# Nanobody design against a Bacillaceae DUF3006 domain-containing protein

Target, a DUF3006 domain-containing protein from Bacillaceae: MKGVLDRIEDGKYAVIIAEEVNKQFVILKDRLPNESQVSDWFDLQVEGDKIIDIQFDQLTTREKEAQIKNTRQRVQRKKTGSKFKRKK

Starting nanobody (both chains numbered sequentially): QVQLVESGGGLVQAGGSLRLSCAASGFTGPIVIAYWYRQAPGKEREWVAAIEVETGKTRYADSVKGRFTISRDNAKNTVYLQMNSLKPEDTAVYYCNVLSLLDELNFQHYWGQGTQVTVSA

In silico complex, binder last:
């Protein structure tokens, strides 16, 4: 399942949110597979309230970053009046 | 059965003192950090203090520094909040929270049900 790094507590504890199951997991930040940053995405293997395996999901991370950028670009294009230019 | 039971709340005049206790029982793994939070009516819950169990390191919100002291009794598995020089703005429900080890990788937060502290002018 997919999880996202939501925050680091007390400089040591990584809080990972799995929205699909509406659950929060807490692990040591040093056990993250890379130099992970808040908003990075992971593939999780989960049993109950425990993560048993975690891997960085580069594709989902890039996709989510691009999704944020595309939303901003659509708003900016609408502000510059692309709608009016199309009529001519 | 995991339990956190807060006690020691009550009504006290401004300038007074109270000592809150949080008794922990039924945990399968060690508690690594204990916290106190509070929530005043109509406000969001806010962090007050924390203690790292192994090191004894403490941290405090600016609003309570110098007035509140968090401590722990390892033999009783109990966390305390000594509150001195109480002000009406300290009126809130106080919650104990702990972070407990589940296994080599995983931790979990647990919450108590809270104890009311009321400070009258």
């Amino acid at each position: 399942m997919k999880g996202v790094l939501d925050r680091i507590e007390d400089g040591k504890y990584a809080v990972i949110i799995a929205e699909e199951v509406n659950k929060q997991f807490v692990i040591l930040k040093d056990r993250l597979p890379n130099e992970s940053q808040v908003s990075d995405w992971f593939d999780l293997q989960v049993e109950g309230d425990k993560i048993i395996d975690i891997q960085f999901d580069q594709l989902t991370t890039r996709e989510k970053e691009a999704q944020i950028k595309n939303t901003r670009q659509r708003v900016q294009r609408k502000k510059t009046g692309s709608k009016f230019k199309r009529k001519k | 059965q995991v339990q956190l039971v807060e006690s020691g709340g009550g009504l006290v005049q401004a300038g007074g003192s109270l000592r809150l206790s949080c008794a922990a029982s039924g945990f399968t793994g060690p508690i690594v950090i204990a916290y106190w939070y509070r929530q005043a009516p109509g406000k969001e819950r806010e962090w007050v203090a924390a203690i790292e169990v192994e090191t004894g390191k403490t941290r405090y919100a600016d609003s309570v520094k110098g007035r509140f002291t968090i401590s722990r009794d390892n033999a009783k598995n109990t966390v305390y909040l000594q509150m001195n020089s109480l002000k009406p703005e300290d009126t809130a429900v106080y919650y104990c929270n702990v972070l407990s080890l589940l296994d080599e990788l995983n931790f979990q937060h647990y919450w108590g049900q809270g104890t009311q502290v009321t400070v009258s002018a």

All structures and binding effects described here were computational predictions, not measurements.

Variant 1. I33→Y, F107→W and H109→F were combined. Binder I33 had touched target D10 and Y13, F107 had lain against target Y13 and V26 to L28, and H109 had hydrogen-bonded to target E9. Binding was modelled for the set, which hurt it greatly. No reliable pose emerged, and no single substitution could be blamed.

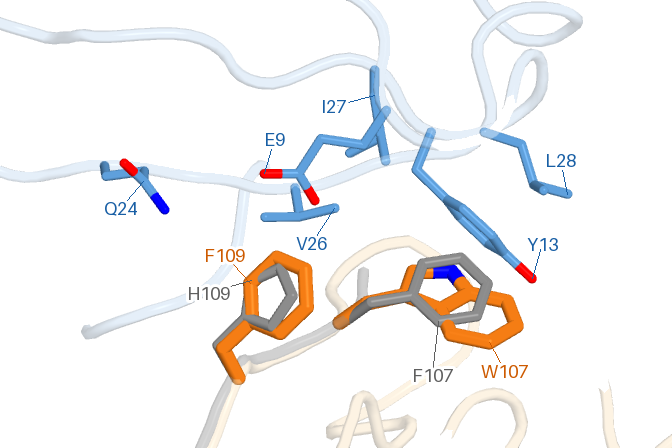
F107→W and H109→F overlaid on the parent's pose near target E9, Y13 and V26 to L28, with old side chains gray, new ones orange and target residues blue. Throughout, dashed lines are the polar contacts of just the one model drawn; the text goes by what most predictions agree on, which may be fewer bonds.

Variant 2. L99→I altered a CDR3 leucine that rested on target Y13 and V26. Judged against the parent, it conferred greatly diminished predicted binding. The complex could not be placed with confidence. Isoleucine branches closer to the backbone, so shape may have mattered here as well as hydrophobicity.

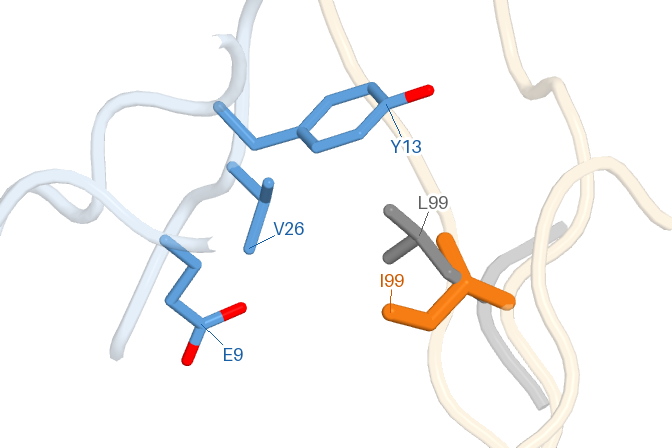
L99→I overlaid on the parent's pose beside target Y13 and V26.

Variant 3. L102→V shortened a CDR3 side chain that leaned on target K50. Once it was introduced, the modelled interaction weakened sharply. There was no dependable pose, and that one contact did not explain so large an effect.

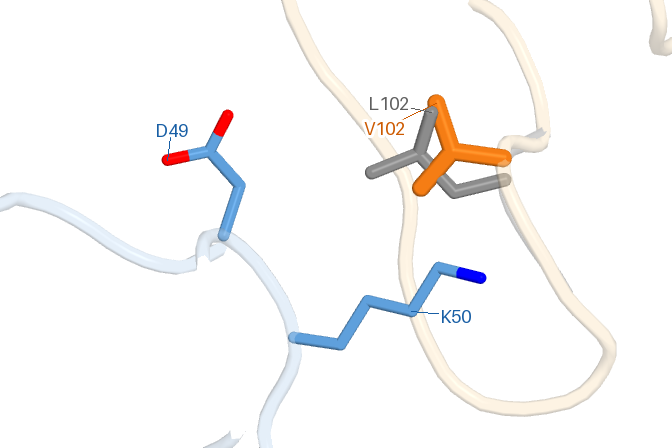
L102→V overlaid on the parent's pose beside target D49 and K50.

Variant 4. I33→R put a positive charge in CDR1, where isoleucine had touched target D10 and Y13. Introducing it greatly decreased predicted affinity. No convincing pose formed. Although arginine could pair with D10, a flexible, charged chain may have been a poor partner for the Y13 ring.

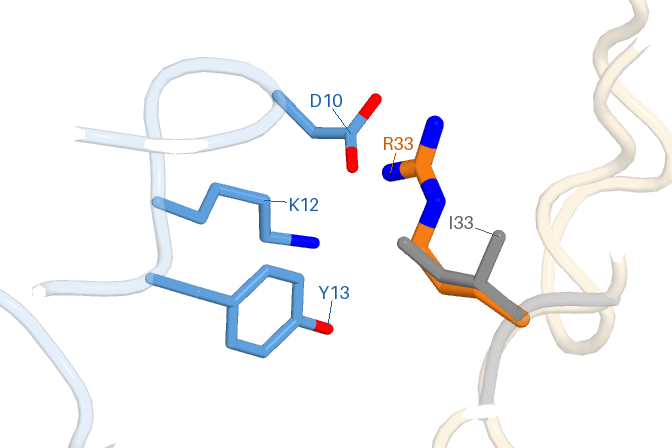
I33→R overlaid on the parent's pose near target D10, K12 and Y13.

Variant 5. H109→F replaced the CDR3 histidine that hydrogen-bonded to target E9. Binding was computed for this substitution, which neither helped nor hurt appreciably. The phenyl ring lay against target E9 and V26, perhaps making up for the lost bond. The starting design remained the parent.

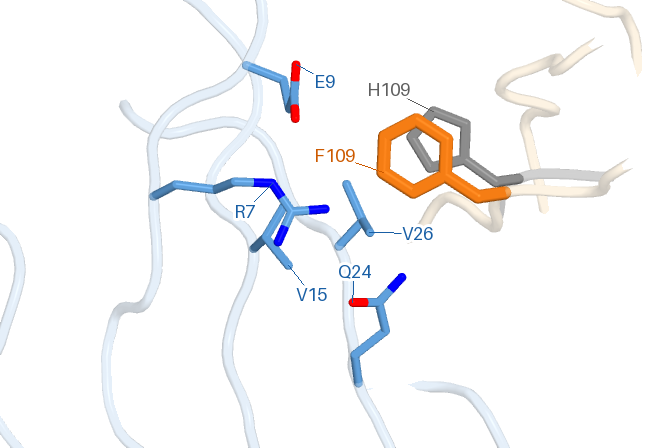
H109→F with target E9, V26 and their neighbours.

Variant 6. L99→Y placed an aromatic ring where leucine had met target Y13 and V26. Relative to the parent, it conferred much poorer predicted binding. No trustworthy pose was obtained. Together with the isoleucine result, this suggested a space fitted to leucine's size and shape.

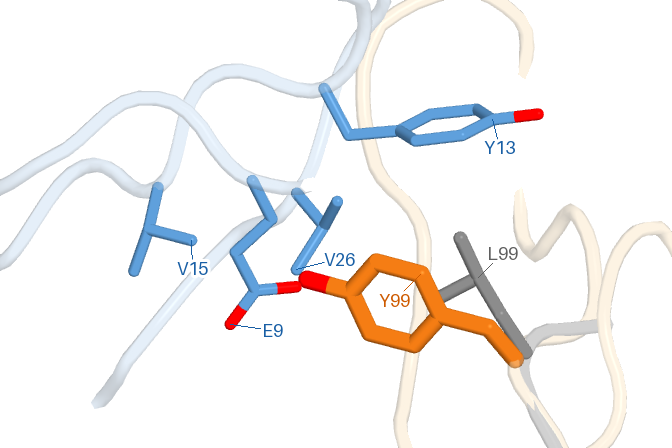
L99→Y overlaid on the parent's pose near target E9, Y13, V15 and V26.

Variant 7. L105→W enlarged a CDR3 residue whose only contact was target R31. With it in place, the modelled interaction strengthened greatly. Tryptophan reached target I27, L28, I51 and I52 as well as R31, and its backbone hydrogen-bonded to that of L28. Binder L102 also picked up target D49. The broad indole ring probably covered a hydrophobic patch that leucine had left unused. This variant became the parent.

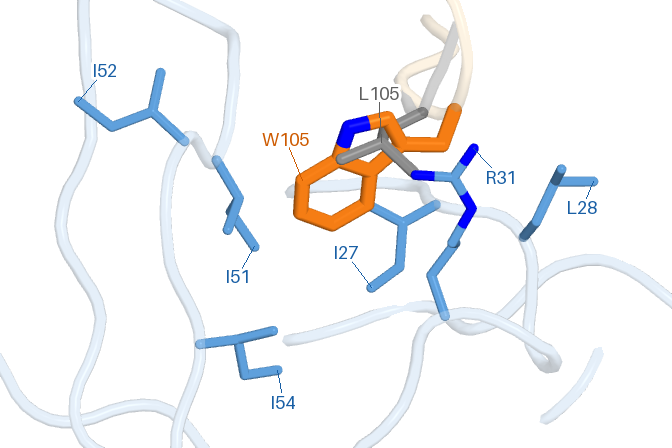
L105→W among target I27, L28, R31, I51 and I52, with the old binder overlaid on the new pose.

Variant 8. I33→Y, L102→V and Q108→I were made together. Binder I33 had touched target D10 and Y13, L102 target D49 and K50, and Q108 target D49. Introducing the three increased predicted affinity. In a shifted pose, Y33 hydrogen-bonded to D10 while resting on Y13, V102 kept only K50, and I108 touched D49. Binder E54 gained a salt bridge to target K12, while binder Y35 lost its bond to D10, L99 left Y13, and D103 no longer lay against K50. Credit could not be divided. Y33 and V102 had each appeared in unfavorable variants, so context, possibly W105, seemed to matter. All three were carried into the new parent.

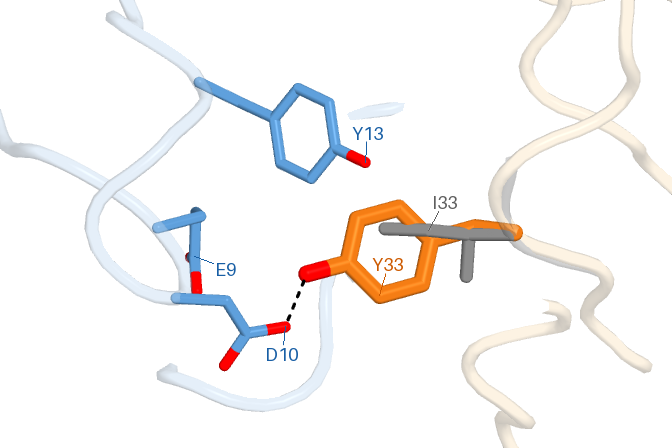
I33→Y beside target E9, D10 and Y13, with the old binder overlaid on the new pose.

Variant 9. K57→R was combined with two reversions, V102→L and W105→L. Binder K57 had no stable contact, V102 touched target K50, and W105 spanned target I27, L28 and R31, bonding to the L28 and I51 backbones. Binding was modelled for the combination, which hurt it severely. The pose moved, and contacts around target D10, K12 and Y13 rearranged. R57 made no stable contact, L102 regained D49, and L105 held only R31. Losing tryptophan was the likeliest cause, given variant 7, though it was not isolated here.

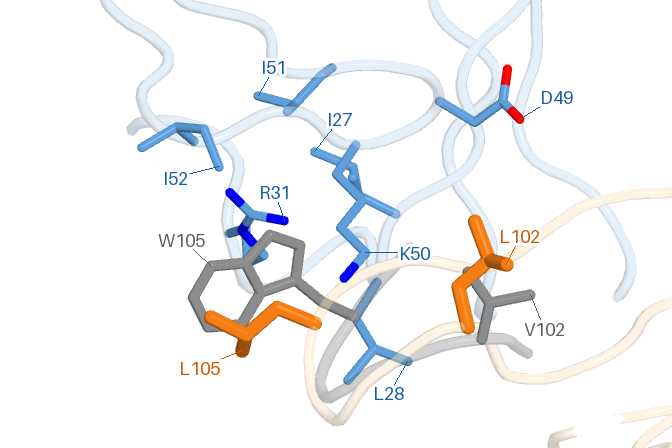
W105→L and V102→L near target I27, L28, R31 and D49 to I52.

Variant 10. W105→V alone replaced the ring lying on target I27, L28 and R31. Against the parent, it conferred greatly reduced predicted binding. The pose shifted, and valine kept R31 and the L28 backbone bond but lost the other contacts. That bond was apparently insufficient without a large side chain.

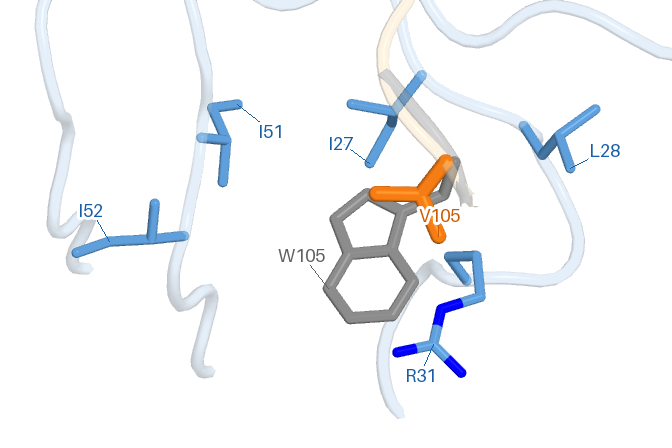
W105→V with target I27, L28, R31, I51 and I52.

Variant 11. V32→M, N106→L and I108→V were combined. Binder V32 had touched target Y13, N106 had touched target K50 and hydrogen-bonded to the I51 backbone, and I108 had met target D49. Once they were introduced, the predicted interaction weakened drastically. No pose was credible. Leucine's side chain cannot hydrogen-bond as asparagine's does, but any of the three could have been responsible.

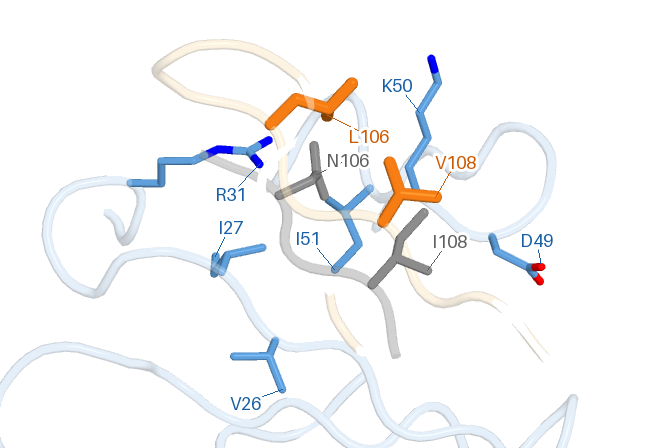
N106→L and I108→V near target D49, K50 and I51.

Variant 12. V32→L lengthened a CDR1 side chain resting on target Y13. Introducing it lowered predicted affinity substantially. Leucine still touched Y13, but binder Y33 lost that contact and the salt bridge from binder E54 to target K12 disappeared. New contacts with target G81 and F84 did not compensate. The extra bulk may have disturbed neighbouring residues.

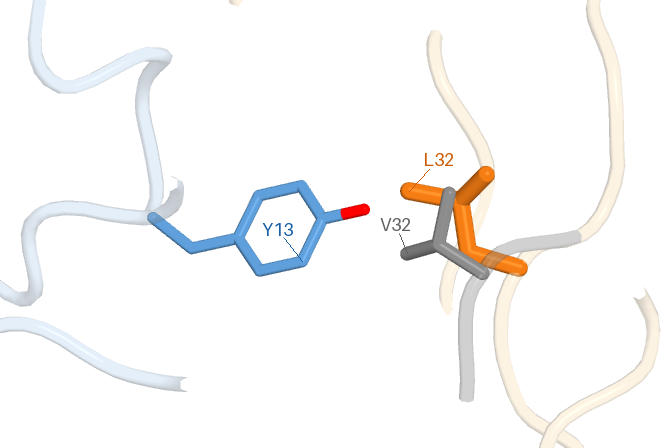
V32→L beside target Y13.

Variant 13. Y35→F removed the hydroxyl from a binder residue that no longer had a stable contact. Binding was computed for the change, which made little difference. Phenylalanine made no lasting contact either, suggesting that the hydroxyl was dispensable in this pose. The parent was kept.

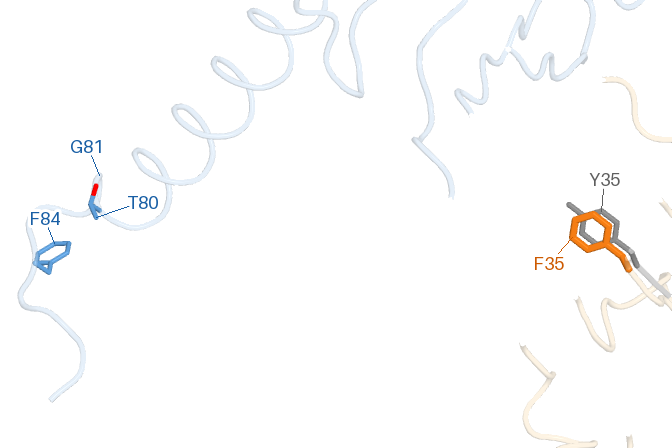
Y35→F with target T80, G81 and F84.

Variant 14. E52→I removed a CDR2 negative charge lying close to the likewise negative target D10. Compared with the parent, it conferred essentially no change in predicted binding. The pose shifted, the new isoleucine only grazed D10, and binder Y33 settled against that aspartate. Any repulsion had perhaps been minor, or its relief was offset by the shift. The parent was again kept.

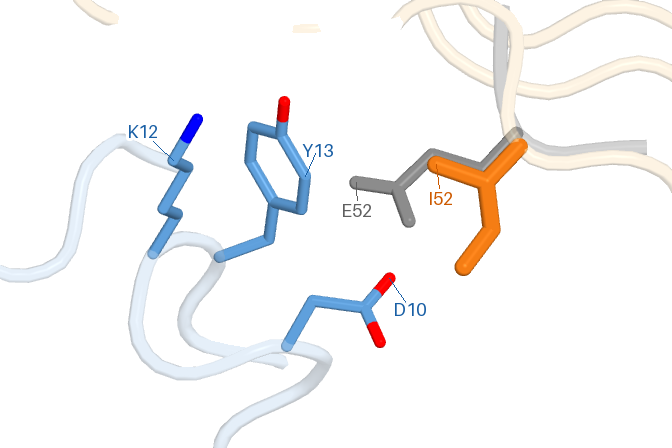
E52→I near target D10, K12 and Y13.

Variant 15. Y33→S removed the ring that rested on target Y13 and whose hydroxyl bonded to target D10. With serine in place, the modelled interaction became much weaker. The pose moved and binder L99 regained Y13, but S33 scarcely reached either target residue. A hydroxyl was probably of little use without the ring's reach and surface.

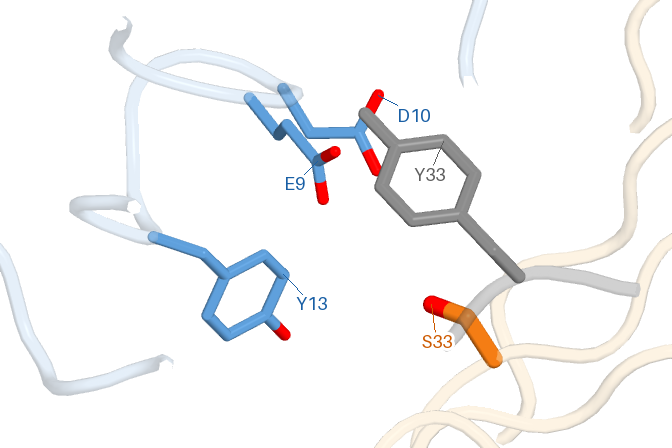
Y33→S beside target E9, D10 and Y13.

Variant 16. H109→G removed a binder side chain that had no stable target contact in this parent. Introducing it sharply decreased predicted affinity. No reliable pose remained, which the contacts did not explain. Since phenylalanine had been tolerated earlier, a ring here may have supported CDR3, or glycine may have made the loop too flexible.

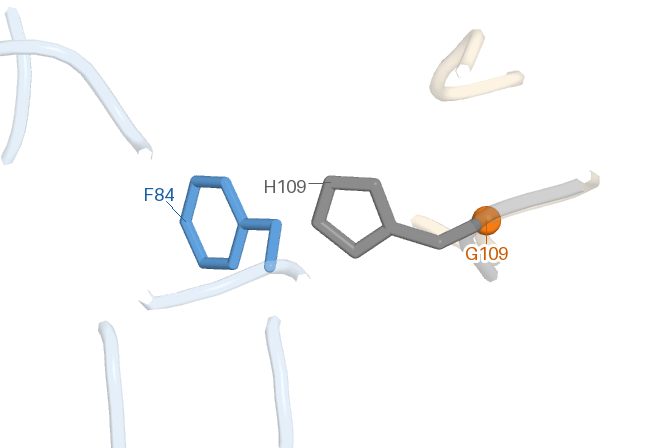
H109→G overlaid on the parent's pose, with target F84.

Variant 17. F107→V shrank a CDR3 residue that covered target Y13, V26, I27 and L28 and made a backbone hydrogen bond with V26. Binding was modelled for the substitution, which hurt it badly. Valine kept the bond and all contacts except L28, which binder L101 picked up. Binder L99 lost V26, and V102 lost target K50. The ring probably both filled this site and positioned the surrounding loop.

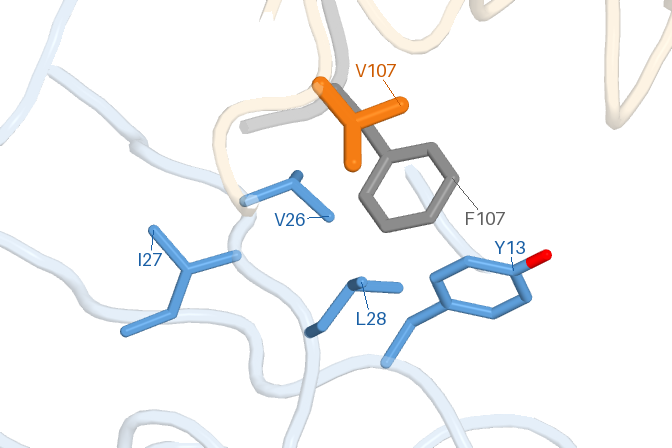
F107→V against target Y13, V26, I27 and L28.

Variant 18. V102→S made a small polar residue of the binder valine on target K50. Judged against the parent, it conferred diminished predicted binding. Serine only brushed K50, and the pose shifted, bringing binder Y33 and L99 onto target F84. The position seemed to need some nonpolar surface against the lysine's hydrocarbon stem.

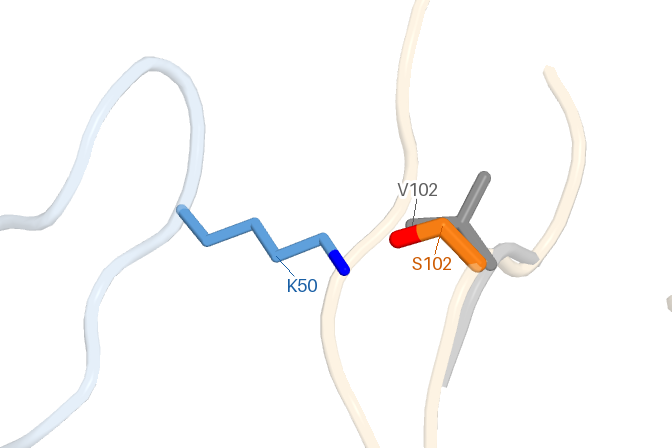
V102→S beside target K50.

Variant 19. Y35→I, R59→N and W105→Q were combined. Binder Y35 had no stable contact, R59 formed a salt bridge with target D10, and W105 covered target I27, L28 and R31. Once they were introduced, the predicted interaction weakened greatly. No pose could be assigned with confidence. Losing both the charge pair and the indole was a plausible cause, but the effects were not separated.

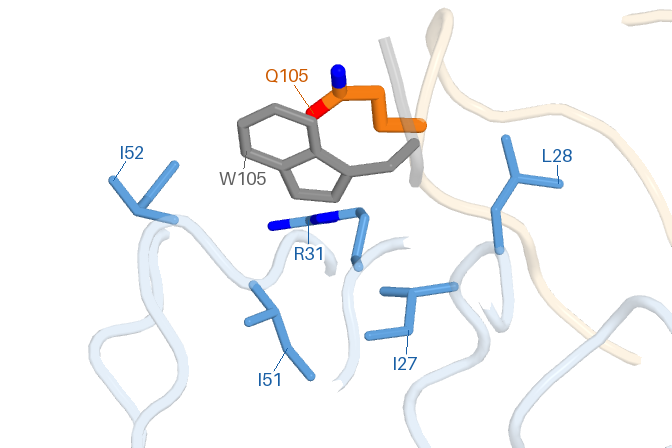
W105→Q with target I27, L28, R31, I51 and I52.

The best design overall was variant 8, carrying I33→Y, L102→V, L105→W and Q108→I. It had a confidently modelled interface and far better predicted binding than the start.

Final sequence: QVQLVESGGGLVQAGGSLRLSCAASGFTGPIVYAYWYRQAPGKEREWVAAIEVETGKTRYADSVKGRFTISRDNAKNTVYLQMNSLKPEDTAVYYCNVLSLVDEWNFIHYWGQGTQVTVSA

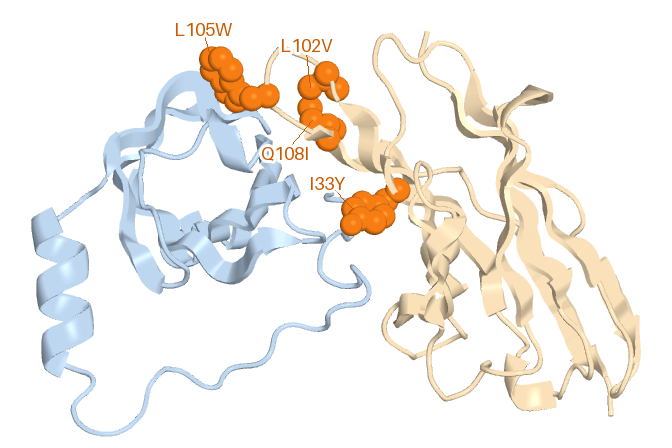
The final complex, with the target pale blue, the binder pale orange and side chains that differ from the start as orange spheres.

The predictions favored two aromatic anchors in the binder's CDR3: tryptophan at 105 over target I27, L28 and R31, and phenylalanine at 107 over target Y13 and V26 to L28. Both also hydrogen-bonded to the target backbone. Leucine suited binder position 99, and a nonpolar residue suited 102, against target K50. In CDR1, the models favored a compact valine at 32 and, in the final context, tyrosine at 33 spanning target D10 and Y13.

The final model also paired binder R59, E54 and D103 with target D10, K12 and K50 respectively, bonded binder N106 to the target I51 backbone, and set binder I108 against target D49, though none of these positions was tested alone. Binder positions 35, 52 and 109 each tolerated one substitution without gain. The predictions argued against smaller residues at 105 or 107, isoleucine or tyrosine at 99, added bulk at 32, arginine or serine at 33, serine at 102 and glycine at 109.